Designing a nanobody against a Bola-like protein

A histidine sits on an exposed strand of the Bola-like protein from Ustilaginomycotina, offering a ring that can both pack and hydrogen bond. Our starting binder, a 112-residue nanobody, is modelled across this strand and a neighboring helix. Every structure and outcome here is a computed prediction, untested by experiment.

Target: MSVEESIRAKLTGEFSPAHLFIRNDSSKHAHHAAMVAQGGGNGETHFFVELVSDAFAGKTHIARHRAVNALLAPEFERGLHALSLRLKTPAEVAKEQQGCCSSQA

Starting nanobody: EVQLVESGGGLVQAGGSLRLSCVASGISDPGDMIAWYRQPPGNERDWVATIYDDNKNDADSVKGRFTVSRDNAKNTLYLQMNSLEPEDTATYYCWDFRARIWGQGTLVTVSS

Folding the sequences together gives this model.
Amino acid sequence: MSVEESIRAKLTGEFSPAHLFIRNDSSKHAHHAAMVAQGGGNGETHFFVELVSDAFAGKTHIARHRAVNALLAPEFERGLHALSLRLKTPAEVAKEQQGCCSSQA
Amino acid sequence: EVQLVESGGGLVQAGGSLRLSCVASGISDPGDMIAWYRQPPGNERDWVATIYDDNKNDADSVKGRFTVSRDNAKNTLYLQMNSLEPEDTATYYCWDFRARIWGQGTLVTVSS
């Protein structure tokens, strides 16, 4: 099972997301000397994750990041080096696009 | 420029069924992640169901009753709503996560 597949399965099982987007960003970082030294040839070291879930309701951004990083600790031992996370609730998503066009006069 | 247009709303009796459509016009990339939300009268907009990649997920309140599907040839997302309850009364919107846009909405009224 690839690192990406493992991340997807764990996030889906734990958070039952309204939206889950995973982008492999490893190629952007494969040329870094640290990644070459760590065997950056596996191609699964850097991911961007956008996760929208009601499970984040009432949690601070720090608490959300901590929960995801704790869940994925085994993947960090398997070669995952960095996660870039965008963690929202569906309610927060609903509010993000109402600023200019949905204003009540 | 991407637009989403919902249709298929109307008045239906409790226990009935209704199918909503969301047609994306302009450019939507293949594999766009589109969701249905709904806004009950006087309330906030709530998530209903999402299709992303080959996966589907839905809110607990509609689980087993609503089915999201997609017809890529028509660039259309569907929401099949069965066993409708008065609590399902709302304006239904589609949302495109990539383009970050809402449709205009289609009203569904479920009478008891």

The histidine is the target's H19, flanked by A18 and L20 and preceded by a loop containing S16 and P17. The target's helix contributes P90, V93, A94 and Q97. Numbering runs sequentially along each chain, not by an antibody scheme. Substitutions are always in the binder, and each variant is compared with the incumbent, the best design so far.

Is the predicted effect of Y52->R with R100->M enhancing, neutral or detrimental? In CDR2, Y52 rests on the target's L20. In CDR3, R100 forms salt bridges with the target's E50 and E96, though it also lies near the target's positively charged R86.

Result: Detrimental. No reliable binding pose emerges. Methionine cannot form salt bridges, which may matter, but either substitution could be responsible.

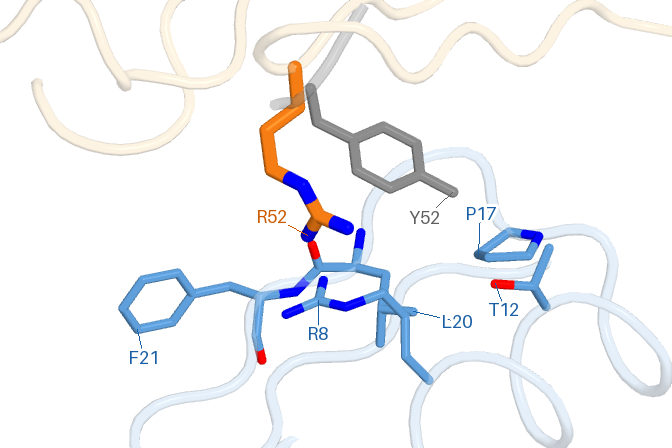
Y52->R, overlaid on the earlier pose near the target's R8, P17 and L20, with the old side chain gray, the new one orange and target residues blue. In every panel, a dashed line is a polar contact in that particular model; the description keeps to bonds found in a majority of the models.

If we introduce N57->I and R100->K, should we expect improvement? N57, in CDR2, hydrogen bonds to the target backbone at S16 and P17, while R100 pairs with the two glutamates.

Result: No, expect a decline. The model cannot place this variant confidently. Lysine keeps the charge, but isoleucine has no polar group to replace the asparagine's, so preserving charge alone seems insufficient.

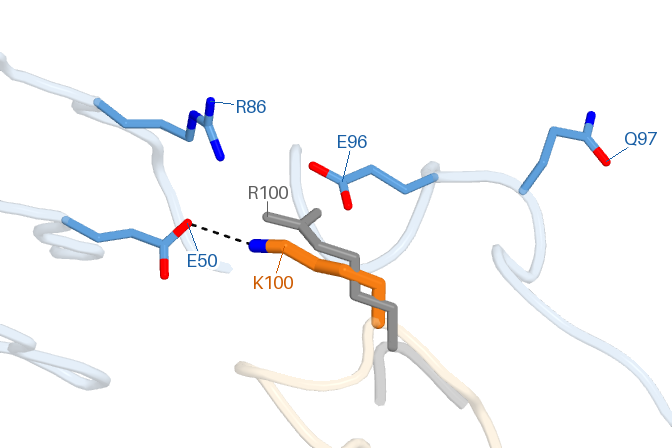
R100->K beside the target's E50, R86 and E96.

With T50->S and Y52->R, is the binder predicted to become less sticky? T50, in CDR2, touches the target's A18 and hydrogen bonds to its backbone. Y52 lies against the target's L20.

Result: No, about equally sticky. Serine keeps the hydrogen bond but gives up the packing. The new arginine approaches the target's like-charged R8, and the binder's D53 loses its salt bridge to that residue. The contacts do not explain why these losses cost so little. We keep the incumbent.

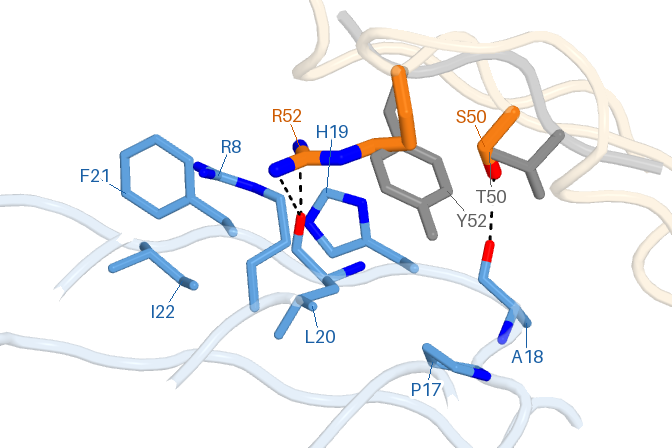
T50->S and Y52->R near the target's R8, A18 and L20.

Do M33->Q and F97->W improve predicted recognition? M33, in CDR1, packs against the target's H19 and F21, and F97, in CDR3, also touches H19.

Result: Yes, recognition improves, and both are carried forward. Glutamine hydrogen bonds to the target's H19 and the backbone of L20. Tryptophan spans the target's H19, V52 and V93, linking strands and helix. Either gain could outweigh the hydrogen bond lost between the binder's Y37 and the target's P90.

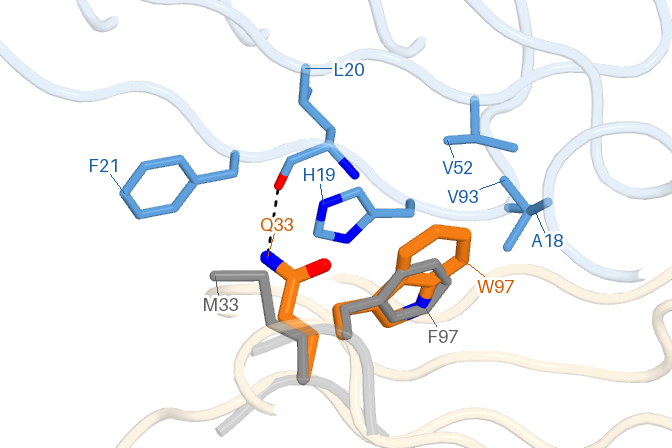
M33->Q and F97->W around the target's H19, L20, V52 and V93.

How should we classify the predicted effect of W95->S with W97->L? W95, in CDR3, lies on the target's helix at V93 and Q97, and W97 covers the target's H19, V52 and V93.

Result: Detrimental. Serine makes no lasting contact, and leucine no longer reaches the target's V52. The binder's W102 gains a hydrogen bond to the target's Q97, apparently too little to replace the surface of two large rings.

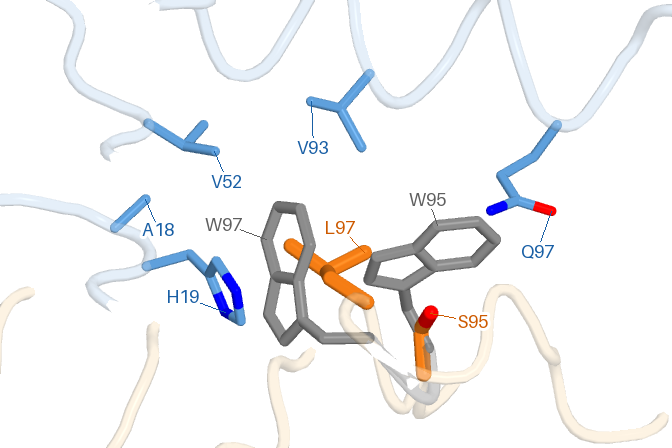
W95->S and W97->L facing the target's H19, V52, V93 and Q97.

Should we expect D29->I and Y52->F to improve the binder? D29, in CDR1, has no stable contact with the target, and Y52 sits on the target's L20.

Result: Yes, a large improvement is expected, and this becomes the incumbent. Isoleucine stays out of contact, while phenylalanine shifts onto the target's H19. The binder's Y37 regains its hydrogen bond, W97 gains one to the target's A18 backbone, and E44 meets the target's K95, although D53 loses its salt bridge. Dropping the hydroxyl may let the interface settle better, but D29->I could also contribute.

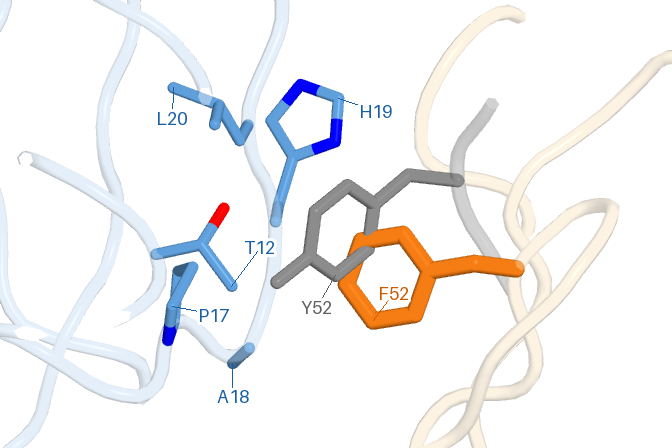
Y52->F near the target's P17, H19 and L20.

Are D58->Y and W97->F predicted to make the binder less sticky? D58, in CDR2, makes no consistent contact. W97 hydrogen bonds to the target's A18 backbone and packs against its A18, H19, V52 and V93.

Result: Yes, less sticky. Tyrosine finds no partner. Phenylalanine touches the target's H19, E50 and V52 but leaves A18 and V93, and the binder's F52 slips off H19. Losing tryptophan's ring NH, a hydrogen bond donor, is a plausible cause.

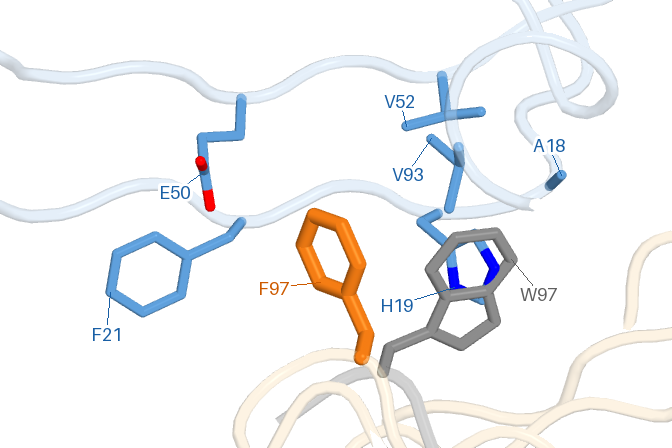
W97->F among the target's A18, H19, E50, V52 and V93.

Does F52->Y with W97->Q confer better predicted recognition? Both existing rings touch the target's H19, and W97 also reaches its A18, V52 and V93.

Result: No, recognition worsens sharply, with no dependable pose. Glutamine can donate a hydrogen bond but lacks a broad nonpolar face, and tyrosine restores the hydroxyl. Both may hurt.

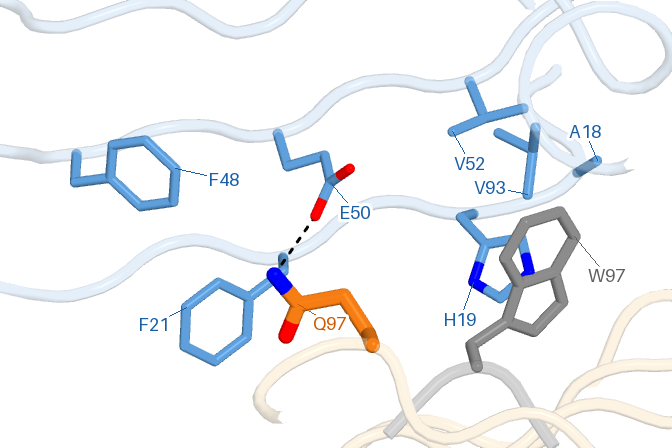
W97->Q near the target's A18, H19, V52 and V93.

Would A99->Y be enhancing, neutral or detrimental in the model? A99 is in CDR3 and has no regular contact with the target.

Result: Neutral, and the incumbent stays. Tyrosine does not engage the target either, so the added bulk probably has nothing to act on.

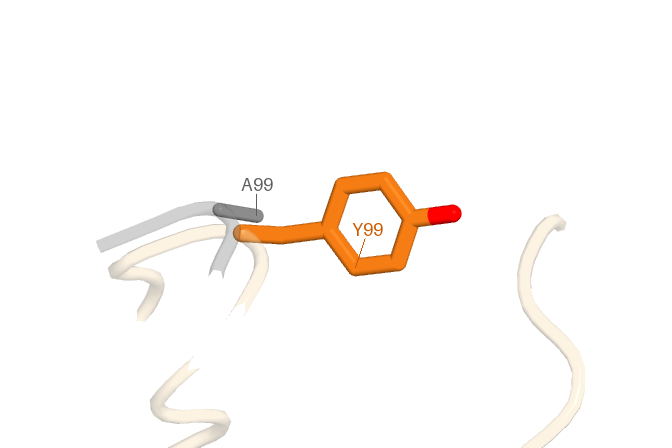
A99->Y, with no target residue close enough to draw.

If we introduce F52->L and R100->P, is improvement expected? F52 leans on the target's H19, and R100 forms a salt bridge with the target's E50.

Result: No, expect a decline. Leucine touches the target's P17 and H19, and proline exchanges the salt bridge for contact with the target's Q97. Some peripheral packing appears, but the binder's Y37 and W97 lose their bonds to the target backbone. Nonpolar contact seems a poor trade for these polar links.

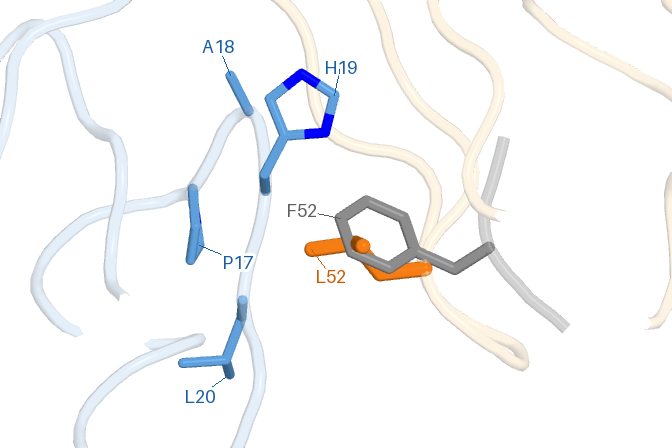
F52->L beside the target's P17 and H19.

With F52->Y and R100->S, does the modelled binder become less sticky? These again replace a ring on the target's H19 and the partner of its E50.

Result: Yes, much less sticky, and its placement is uncertain. Serine is short and uncharged, so it cannot replace the salt bridge. Tyrosine again accompanies a steep decline, though again alongside another substitution.

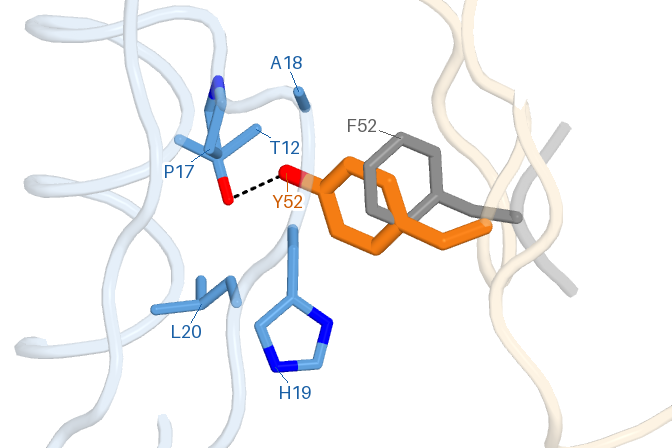
F52->Y near the target's P17, H19 and L20.

Does T50->I improve predicted recognition? T50 both packs against the target's A18 and hydrogen bonds to its backbone.

Result: No, recognition worsens greatly. Isoleucine keeps the packing but cannot make the bond. The binder's Y37 and W97 also lose their backbone bonds, and F52 leaves the target's H19. This lone substitution suggests that a small side chain with a hydroxyl holds the area in register, consistent with serine being tolerated earlier.

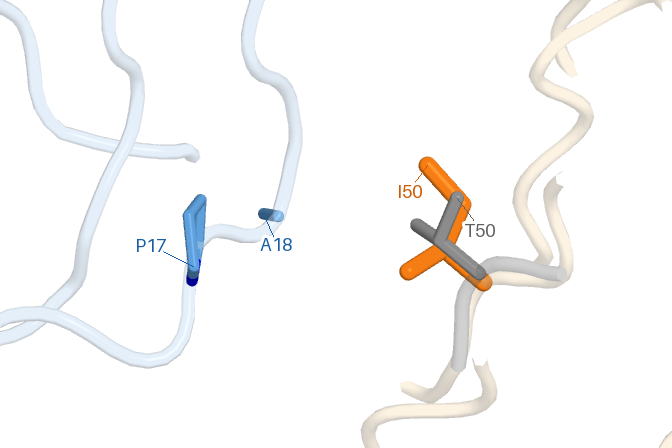
T50->I next to the target's P17 and A18.

What is the predicted effect of T50->V with N57->E: enhancing, neutral or detrimental? T50 and N57 hydrogen bond to the target backbone at A18 and P17, respectively.

Result: Strongly detrimental, with no convincing pose. Valine matches threonine's shape without its hydroxyl, and glutamate cannot donate a hydrogen bond as asparagine does. Both backbone links are probably compromised.

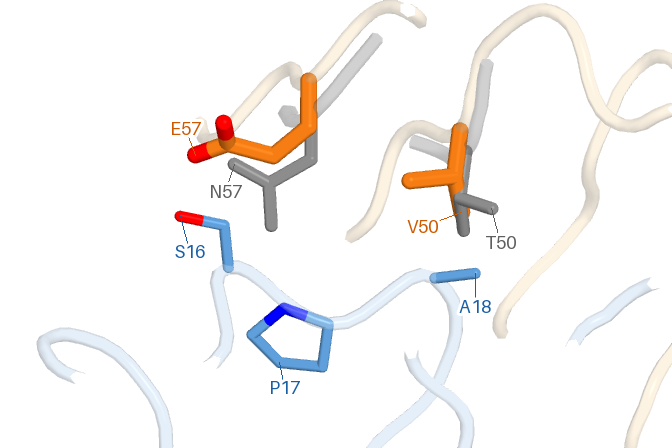
T50->V and N57->E, overlaid on the earlier pose by the target's S16, P17 and A18.

Should we expect improvement from F52->W alone? The phenylalanine currently packs against the target's H19.

Result: No, expect a large decline. Tryptophan sits on the target's P17 instead. The binder's W97 stops packing on the target's A18, and Y37 and E44 lose links to the helix. The bigger ring probably does not fit beside the histidine and disturbs the wider interface.

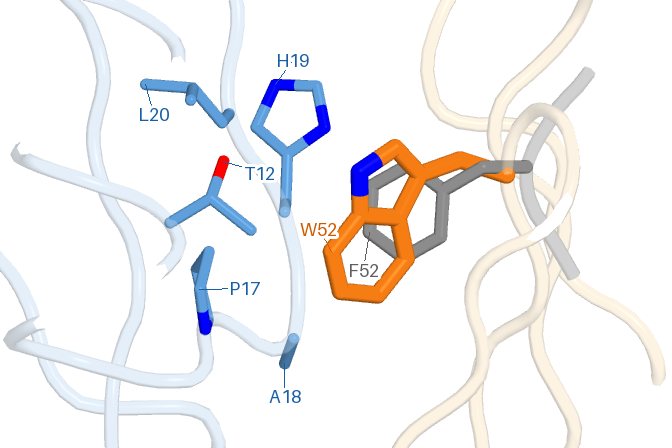
F52->W near the target's P17, A18 and H19.

Do F52->H and R100->P leave the binder less sticky in the prediction? F52 contacts the target's H19, and R100 pairs with its E50.

Result: Yes, far less sticky, and no pose can be trusted. The same proline was less damaging alongside leucine, which suggests that polar histidine suits position 52 less well than a nonpolar side chain in this setting.

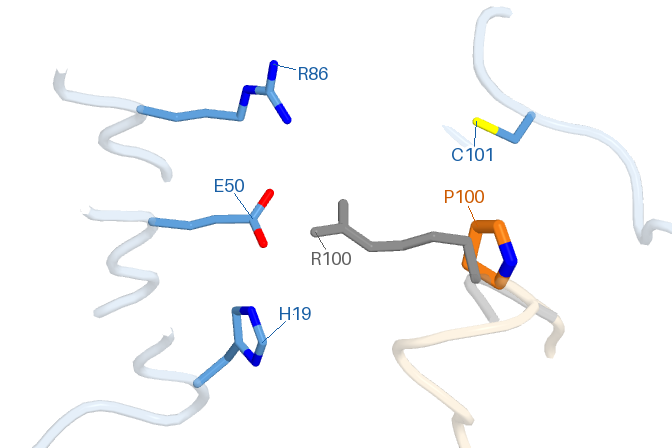
R100->P near the target's H19, E50 and R86.

Does T50->L with W97->F confer improved recognition in the model? Both existing residues pack on the target's A18 and bond to its backbone, and W97 extends to the target's H19, V52 and V93.

Result: No, recognition is much worse. Both replacements keep their packing partners, yet neither makes the hydrogen bond, and the binder's N57 loses its bond to the target's P17. Packing alone appears insufficient along this strand.

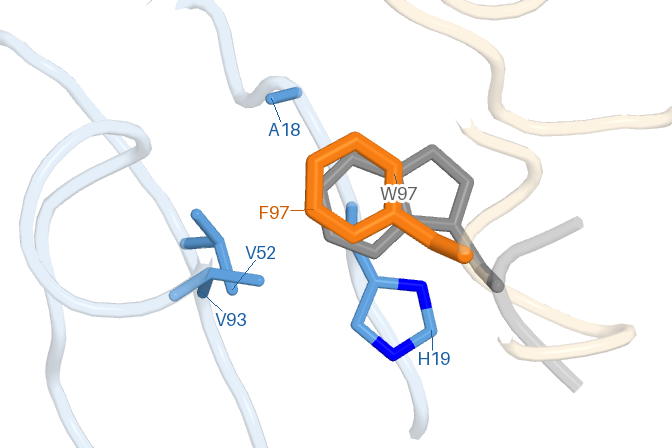
W97->F against the target's A18, H19, V52 and V93.

Is D53->P predicted to be enhancing, neutral or detrimental? D53, in CDR2, once paired with the target's R8 but has no persistent contact in the incumbent.

Result: Enhancing, and the substitution is kept. Proline makes no contact either, and the binder's E44 loses packing on the target's K95, so contacts do not explain the gain. Proline may stiffen the loop next to F52.

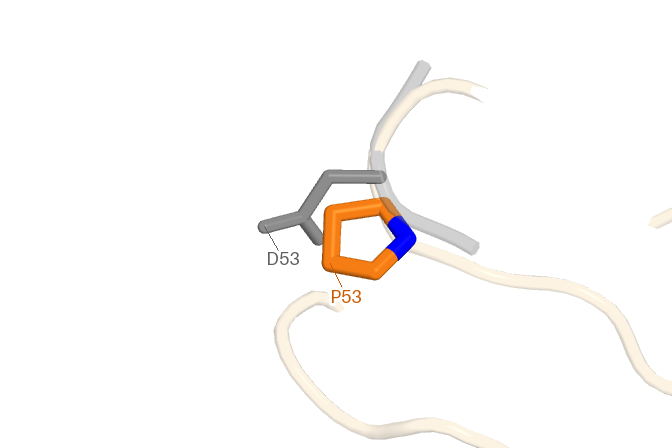
D53->P, with no target residue within drawing range.

If we introduce Q33->G and N57->R, should we expect a better binder? Q33 hydrogen bonds to the target's H19 and L20 backbone. N57 touches the target's S16 and bonds to its P17 backbone.

Result: No, expect a steep decline. Glycine loses contact, and arginine lies along the target's S16 and P17 without hydrogen bonding. The binder's W97 also loses its bond to the target's A18. Stripping polar links from both ends of this stretch is the likely cause.

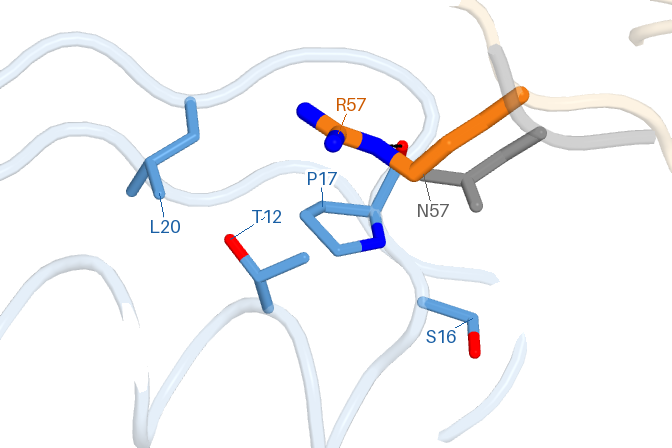
N57->R beside the target's S16 and P17.

With K56->A and R98->Y, is the binder predicted to be less sticky? Neither K56, in CDR2, nor R98, in CDR3, holds a contact with the target.

Result: No, about equally sticky, so the incumbent stands. Alanine stays clear of the target. Tyrosine reaches the target's H19, while the binder's R100 lies near the target's like-charged R86. These effects may cancel, or both may be minor.

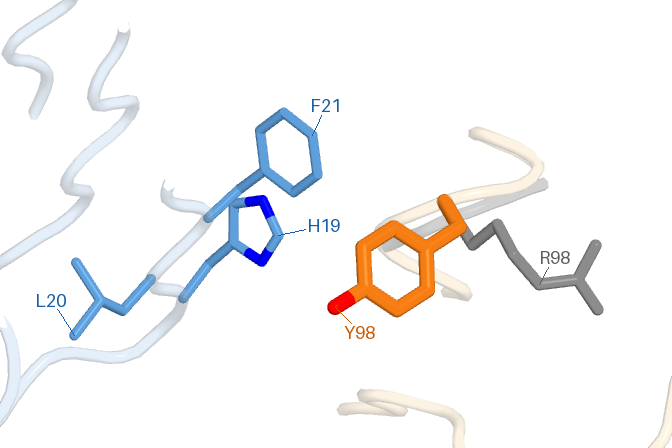
R98->Y near the target's H19, L20 and F21.

The best design overall carries D29->I, M33->Q, Y52->F, D53->P and F97->W. It is predicted to bind far better than the starting nanobody, with a confidently modelled interface.

Final nanobody: EVQLVESGGGLVQAGGSLRLSCVASGISIPGDQIAWYRQPPGNERDWVATIFPDNKNDADSVKGRFTVSRDNAKNTLYLQMNSLEPEDTATYYCWDWRARIWGQGTLVTVSS

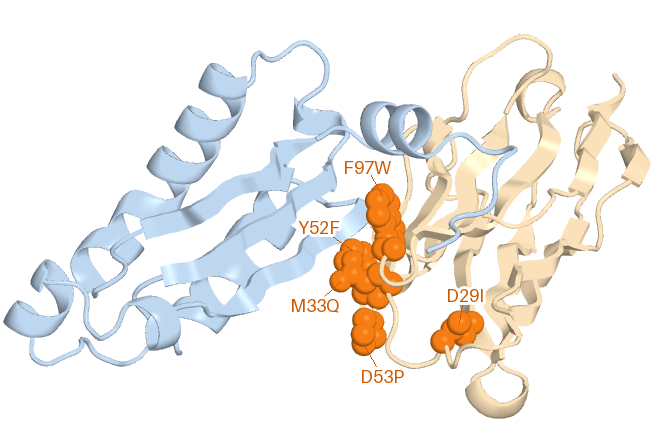
The final complex, with the target pale blue, the binder pale orange and side chains that differ from the start as orange spheres.

What does this target want? The predictions favor hydrogen bonds to its backbone from P17 to L20, supplied by the binder's N57, T50, W97 and Q33. Binder position 50 does best with a small side chain bearing a hydroxyl, and positions 33 and 57 with amides. Around the target's H19, they favor phenylalanine at binder position 52 and tryptophan at 97, which combines broad packing with a donor. Proline at binder position 53 helps without touching the target.

The binder's Y37, W47, W95 and W102 provide aromatic cover for the target's helix, and salt bridges join the binder's R100 to the target's E50 and the binder's E44 to the target's K95. Much of this evidence comes from paired substitutions, and some of these residues were never varied. The predictions most clearly discourage a purely nonpolar side chain at binder position 50 and an oversized ring at 52. They also argue against shrinking W97, replacing R100, or trading backbone hydrogen bonds for packing alone.